Mutating a minibinder against the KH domain of Era

The target is the KH type-2 domain of the GTPase Era from Campylobacter fetus subsp. fetus.

Target sequence: VSDEVPYSTDVNVDKVVEKQNITEIYATIITDNEHHKAILIGKNGQTIKRIGINARKIINTLLNNKIFLKINVKIDK

Starting binder: NAKLIGPGVVEIGPDDDDADEEEVRRVYDVVLPIYERIKAGDVEIPPVIFPGSTSDQATYETTAKVLLKVLKIRRARQQ

Computed backbone of the complex, before any changes:
């Protein structure tokens, strides 16, 4: 995102489960500290919800499939 | 239909949510050409920059990173 990277994130796709009419996706966002984790989550989870809603919608659009998305934000330790 | 089910744990879908169409379109427009390169075999996800959104930059970049990683993995597993 930048040469100075104010905070570092990585994303792992933990599991993809193909069901009859739904693809279930389990992903982990990894951050480097509690401050960055709090920024990603936002007040009452509103930021992580926005991230998930937008990501799911775009995946659904591009793959033309029903998508269940579960995201877990963790600190790298 | 997004649910915060624990500290830093959220579930979304599978039913459509009332996503902000403008926000979705903004992310989609940036992501689509990158996805096309992934489909062509380019496996690196480049840094993503969103015009006109300073306060939301980290949010949009994270959104793009999540969805591109998912699309890359899903493509690798599907024929």
């Amino acid at each position: 995102v930048s040469d100075e990277v104010p905070y570092s994130t990585d994303v792992n796709v933990d599991k993809v489960v193909e069901k009859q009419n739904i693809t279930e996706i389990y992903a982990t966002i990894i951050t480097d500290n509690e401050h960055h984790k709090a920024i990603l989550i936002g007040k009452n989870g509103q930021t992580i919800k926005r991230i998930g809603i937008n990501a799911r919608k775009i995946i659904n659009t591009l793959l033309n499939n029903k998508i269940f998305l579960k995201i877990n934000v963790k600190i790298d330790k | 239909n997004a649910k915060l089910i624990g500290p830093g744990v959220v579930e979304i879908g599978p039913d459509d949510d009332d996503a902000d169409e403008e926000e979705v379109r903004r992310v989609y427009d940036v992501v689509l050409p990158i996805y096309e390169r992934i489909k062509a075999g380019d496996v690196e996800i480049p840094p993503v920059i969103f015009p006109g959104s300073t306060s939301d930059q980290a949010t949009y970049e994270t959104t793009a990173k999540v969805l591109l990683k998912v699309l890359k993995i899903r493509r690798a597993r599907q024929q």

All structures and outcomes here are computed predictions, not measurements.

The first variant changes the starting binder's Val9 to Glu, Pro14 to Ile, Tyr28 to Val and Pro47 to Ala, and is predicted to impair binding. Glu9 forms a salt bridge with target Lys70, but binder Glu11 loses its own. Ile14 gives up a backbone hydrogen bond to target Arg56, and the smaller Val28 no longer reaches target Leu62. Any of these could contribute, and the starting design remains the current lead.

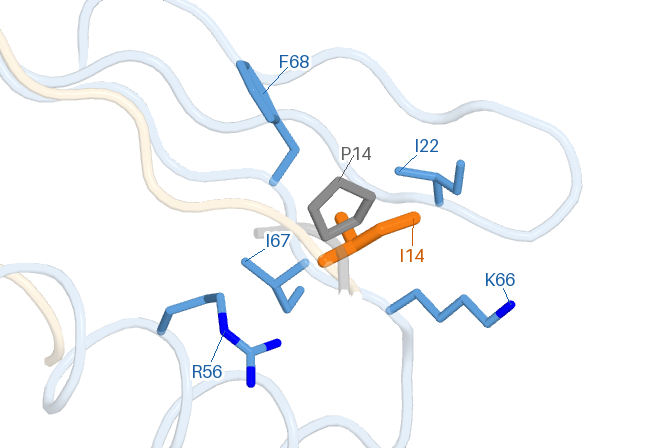
Pro14 to Ile near target Ile22, Arg56 and Phe68, with the old side chain gray, the new one orange and target residues blue. Dashes in these pictures mark polar contacts in a single prediction; a bond that most other predictions lack is treated as absent in the text.

Asp15 to Gln, Val24 to Lys, Ile73 to Met and Arg74 to His together leave predicted binding about the same. Lys24 still lies against target Lys57 and Ile58, Met73 keeps target Val13, and His74 hydrogen bonds to target Glu18 in place of a salt bridge. The replacements seem to do similar jobs, and none is kept.

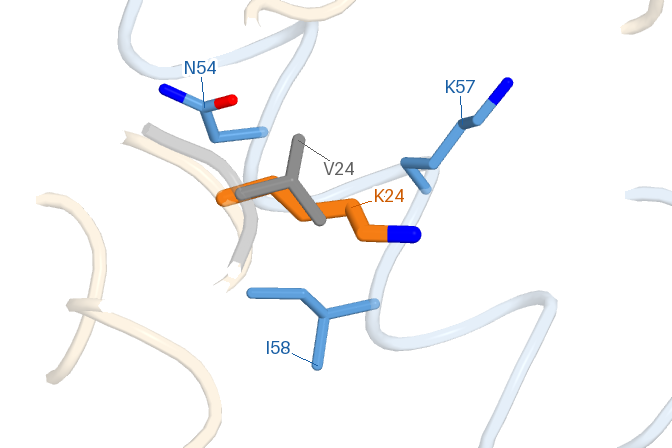
Val24 to Lys beside target Asn54, Lys57 and Ile58.

Changing Asp17 to Met, Val24 to Asn, Tyr28 to Leu and Leu67 to Glu brings a large predicted loss. Glu67 occupies leucine's place against target Ala55, Ile58 and Ile59, where burying a charge is probably costly. The other mutated positions also lose contacts, so the blame may be shared.

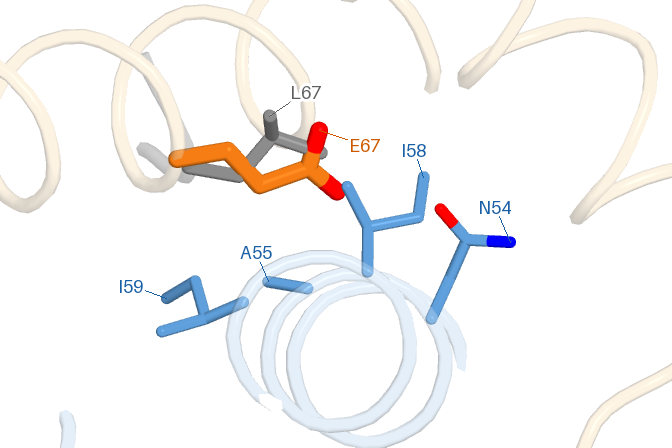
Leu67 to Glu beside target Ala55, Ile58 and Ile59.

With Ala2 to Asn, Glu23 to Asp, Leu32 to Met and Asp56 to Leu, the prediction hardly moves. Asp23 preserves the salt bridge to target Arg50, while Leu56 merely rests against that arginine. Asn2 loses its hold on target Lys49 and Ile53 as Met32 settles onto target Leu62, perhaps an even trade. The current lead stays.

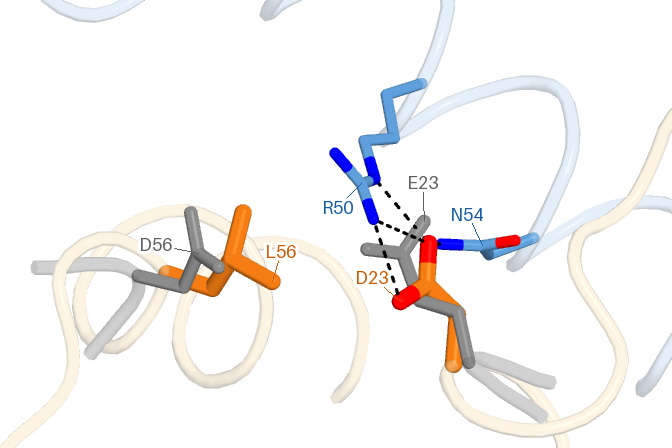
Glu23 to Asp and Asp56 to Leu near target Arg50 and Asn54.

Ser55 to Glu with Thr62 to Asn is also neutral in the model and is set aside. Asn62 adds a hydrogen bond to target Thr9 while staying against Leu40 and Ile51, and Glu55 only grazes target Thr47. Losses elsewhere, including the salt bridge from binder Lys69 to target Asp10, may offset the new bond.

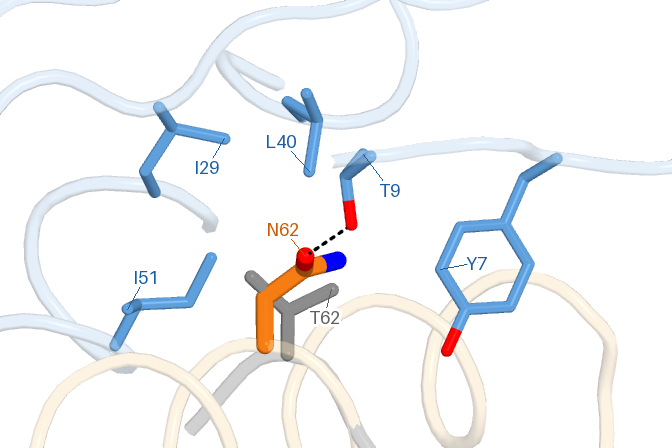
Thr62 to Asn among target Thr9, Leu40 and Ile51.

A variant carrying Leu4 to Glu, Glu23 to Tyr, Val24 to Asp and Ile73 to Phe is much less likely to bind, by the model. Asp24 gains polar links to target Asn54 and Lys57 but abandons the nonpolar contact with Ile58. Tyr23 cannot form a salt bridge with target Arg50, and Glu4 loosens from target Gly45. The new contacts, including Phe73 on target Val16, apparently fail to compensate.

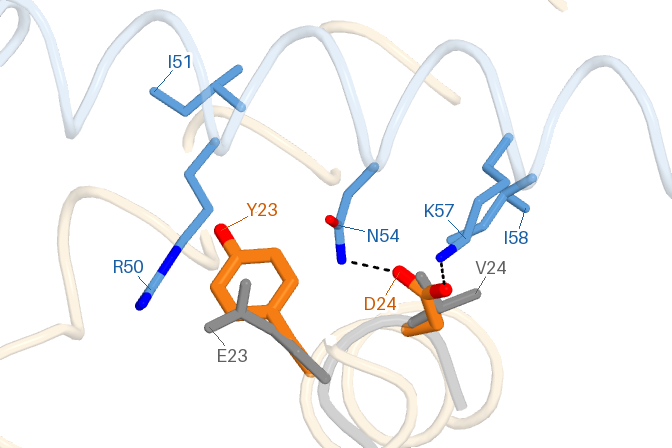
Val24 to Asp and Glu23 to Tyr near target Arg50, Asn54, Lys57 and Ile58.

Glu11 to Leu, Tyr35 to Phe, Asp56 to Asn and Thr63 to Ser give a predicted loss. Leu11 still touches target Phe68 and Lys70 but has no charge to pair with the lysine, and Asn56 reduces a salt bridge with target Arg50 to a hydrogen bond. Ser63 trades contact with target Asn54 and Ala55 for a bond to the Ile51 backbone. Weaker charge pairing is one plausible cause.

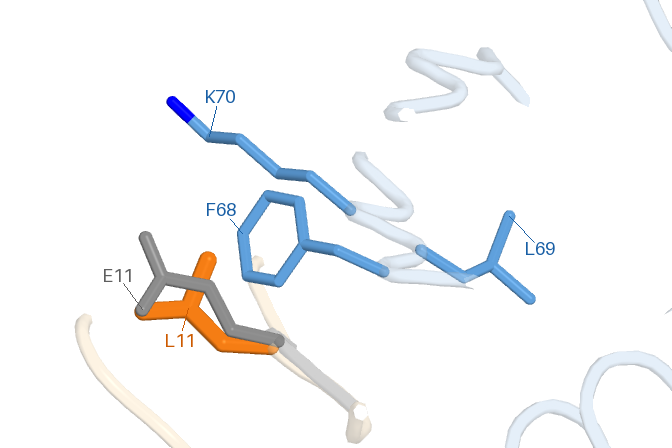
Glu11 to Leu beside target Phe68 and Lys70.

Pairing Ala58 to Val with Thr62 to Asn makes no clear predicted difference. The larger Val58 reaches beyond target Tyr7 to Ile39 and Leu40, and Asn62 again bonds to target Thr9. Binder Lys69 again loses its salt bridge to target Asp10, possibly cancelling the benefit, and the current lead is unchanged.

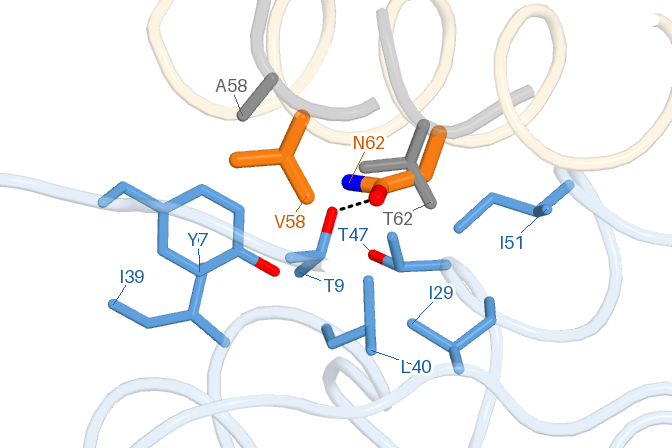
Thr62 to Asn and Ala58 to Val near target Tyr7, Thr9, Ile39 and Leu40.

Asp16 to Gly, Glu23 to Lys, Lys65 to Leu and Leu67 to Val come out level with the current lead in the model and are not adopted. Val67 preserves the nonpolar contacts with target Ala55, Ile58 and Ile59, and Leu65 swaps hydrogen bonding to target Thr9 for contact with Asp10 and Val11. Salt bridges to target Arg50 and Arg56 vanish, and Lys23 brings a like charge near the former, so the contacts do not readily explain this tolerance.

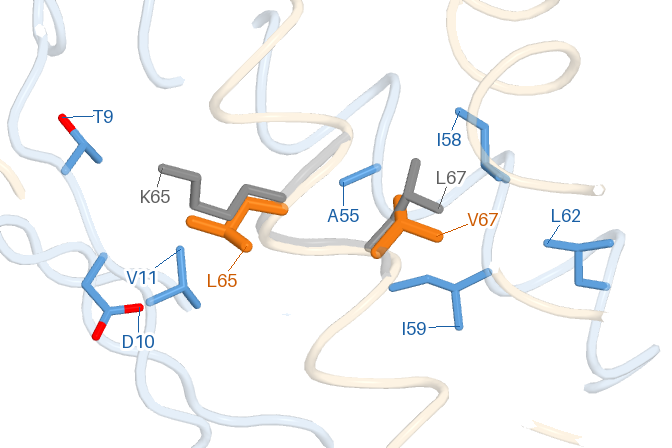
Leu67 to Val and Lys65 to Leu near target Thr9, Val11, Ile58 and Ile59.

Ser55 to Glu with Arg77 to Leu is predicted to improve binding. Arg77 only brushed target Val16, whereas Leu77 sits against it, matching one nonpolar side chain with another. Glu55 makes no stable contact and was part of a neutral variant earlier, so leucine is the likelier contributor, though it is not tested alone. This variant becomes the current lead.

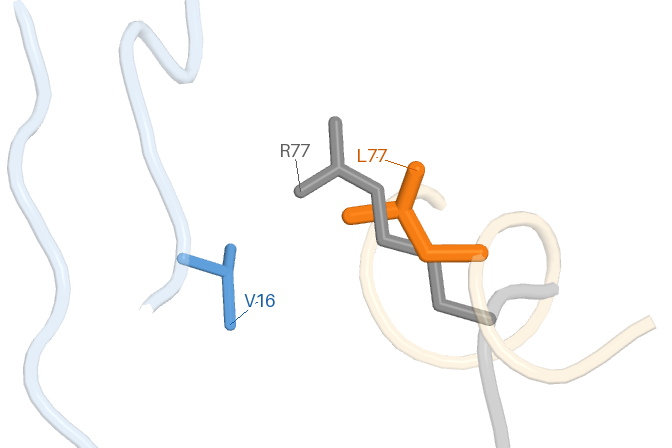
Arg77 to Leu beside target Val16.

Adding Ile49 to Val, Ala58 to Val, Thr62 to Asn and Ile73 to Val yields a predicted gain. Val58 meets target Tyr7 and Ile39 where alanine had lost contact, Asn62 bonds to target Thr9, and binder Thr59 bonds to target Arg50. Val73 stays on target Val13, and Val49 has no lasting contact. The mutations at 58 and 62 were neutral before, so the gain may depend on the new background or their companions. All four enter the current lead.

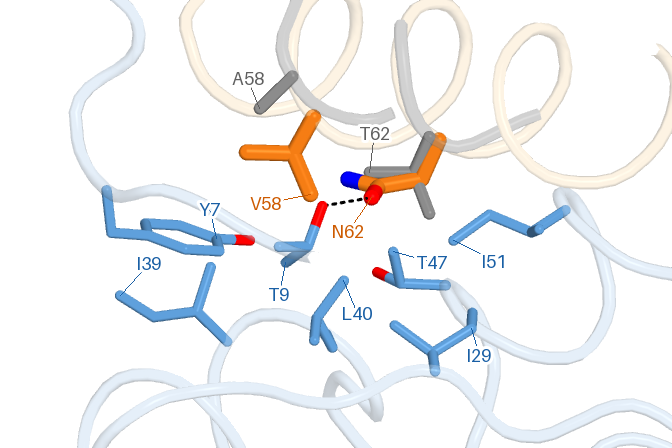
Thr62 to Asn and Ala58 to Val among target Tyr7, Thr9, Ile39 and Ile51.

Val49 to Thr and Lys65 to Arg leave the prediction essentially unchanged. Position 49 still has no stable partner, and Arg65 keeps a hydrogen bond to target Thr9, though not to its backbone. Arginine appears an adequate substitute, but neither mutation is retained.

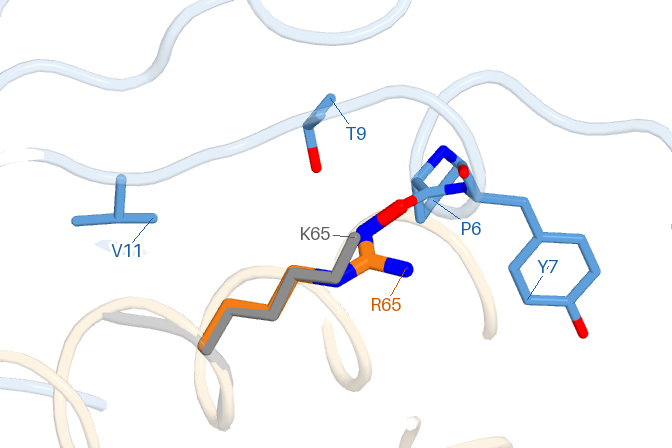
Lys65 to Arg near target Tyr7, Thr9 and Val11.

Pro7 to Leu, Gly13 to Asn, Lys65 to Ile and Leu77 to Asn make the design less likely to bind, by the model. Asn77 loses target Val16, Ile65 exchanges bonding to target Thr9 for contact with Val11, and positions 7 and 13 remain peripheral. Since a nonpolar residue at 65 was tolerated earlier, losing Leu77 is a reasonable suspect.

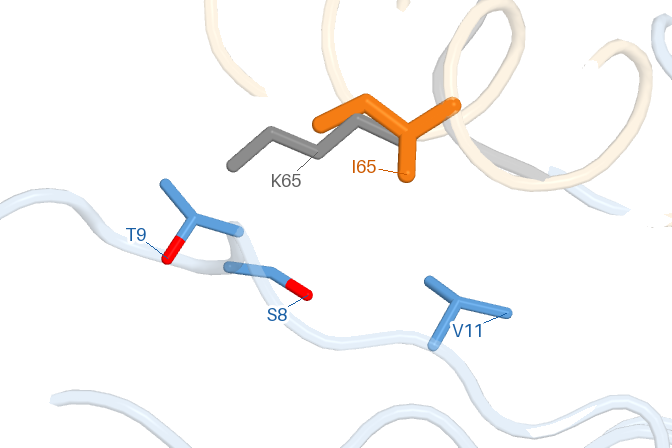
Lys65 to Ile near target Ser8, Thr9 and Val11.

Glu11 to Pro with Tyr60 to Pro is predicted to impair binding severely. The salt bridge to target Lys70 disappears, the binder shifts on the target, and binder Ala2 and Val10 lose contacts. Proline lacks a backbone amide hydrogen, so it may disrupt both the strand at 11 and the helix at 60, even though Tyr60 scarcely met the target.

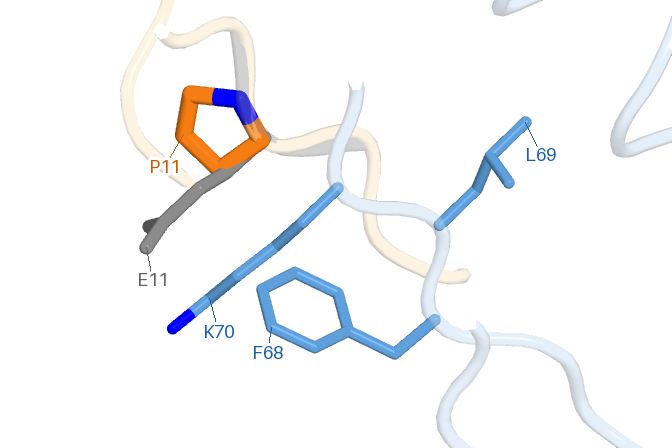
Glu11 to Pro beside target Phe68, Leu69 and Lys70.

The combination of Val9 to Ile, Glu11 to Trp, Asp15 to Gln and Val31 to Phe produces a large predicted loss. Trp11 keeps target Phe68 but loses Lys70, and binder Lys69 drops its hydrogen bond to the target Val11 backbone. New contacts from Ile9 to target Asn72 and Phe31 to target Leu62 seem a poor exchange for those polar links.

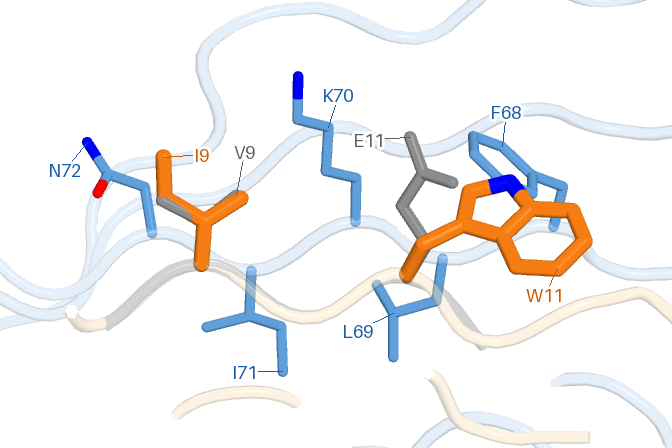
Glu11 to Trp and Val9 to Ile near target Phe68, Lys70 and Asn72.

With Val9 to Gln, Tyr60 to Gln, Thr63 to Tyr and Leu67 to Tyr, predicted binding falls sharply. Tyr63 spreads to target Ile51 and Ile58, while Tyr67 leaves target Ala55 for Leu62. Elsewhere, binder Glu11 and Asp16 lose their salt bridges. The rings may be too bulky for the space between the helices.

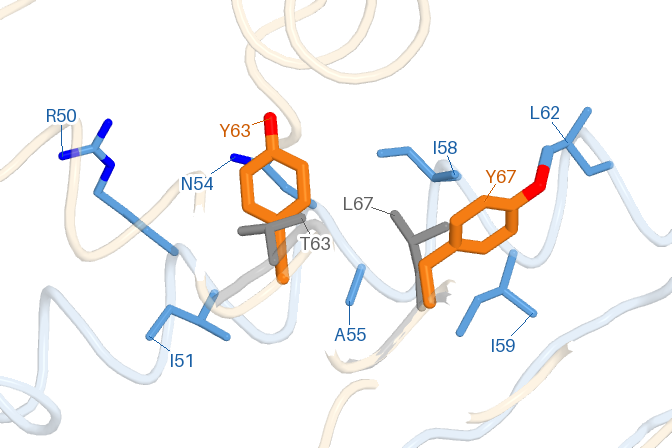
Thr63 to Tyr and Leu67 to Tyr along target Ile51, Ala55, Ile58 and Leu62.

Glu61 to Asp with Leu67 to Gln also gives a large predicted loss. Asp61 only skims target Thr9, whereas Gln67 puts a polar amide against target Ala55, Ile58 and Ile59. Leucine had the same neighbours, but their side chains offer an amide no hydrogen bonds, which probably accounts for much of the loss.

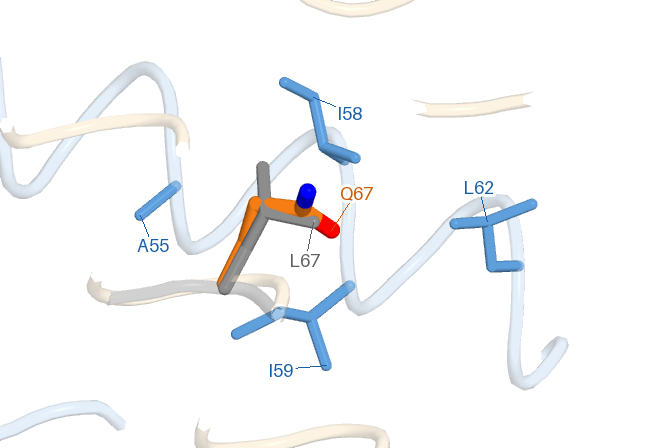
Leu67 to Gln beside target Ala55, Ile58 and Ile59.

The best design overall therefore carries Ile49 to Val, Ser55 to Glu, Ala58 to Val, Thr62 to Asn, Ile73 to Val and Arg77 to Leu. It is predicted to bind better than the start, with a confidently modelled interface.

Final binder: NAKLIGPGVVEIGPDDDDADEEEVRRVYDVVLPIYERIKAGDVEIPPVVFPGSTEDQVTYENTAKVLLKVLKVRRALQQ

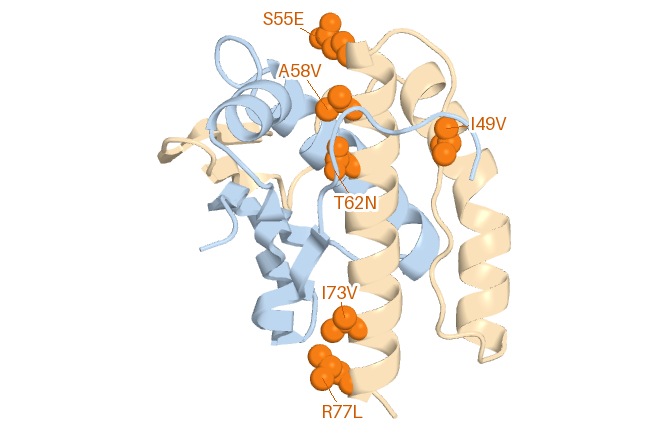
The final complex, with the target pale blue, the binder pale orange and side chains that differ from the start as orange spheres.

For this target, the predictions favor a binder strand whose Val10 and Ile12 pair through the backbone with target Ile71 and Leu69, with Glu11 reaching target Lys70. They also favor a nonpolar helical face: leucine or valine at 67 against target Ala55, Ile58 and Ile59, a compact threonine at 63, and nonpolar side chains at 73 and 77 for target Val13 and Val16. Binder Val24 and Tyr28 cover target Ile58, while Val58 and Asn62 suit the patch around target Tyr7 and Thr9, though that pair alone brings no predicted gain.

Acidic residues at binder 23, 55 and 56 pair with target Arg50 in the final model, but individually appear replaceable. Judging from variants with several mutations each, the things to avoid are replacing Glu11, polar residues at 67, small polar residues at 24, bulky rings at 63 and 67, and proline within the binding strand or helix.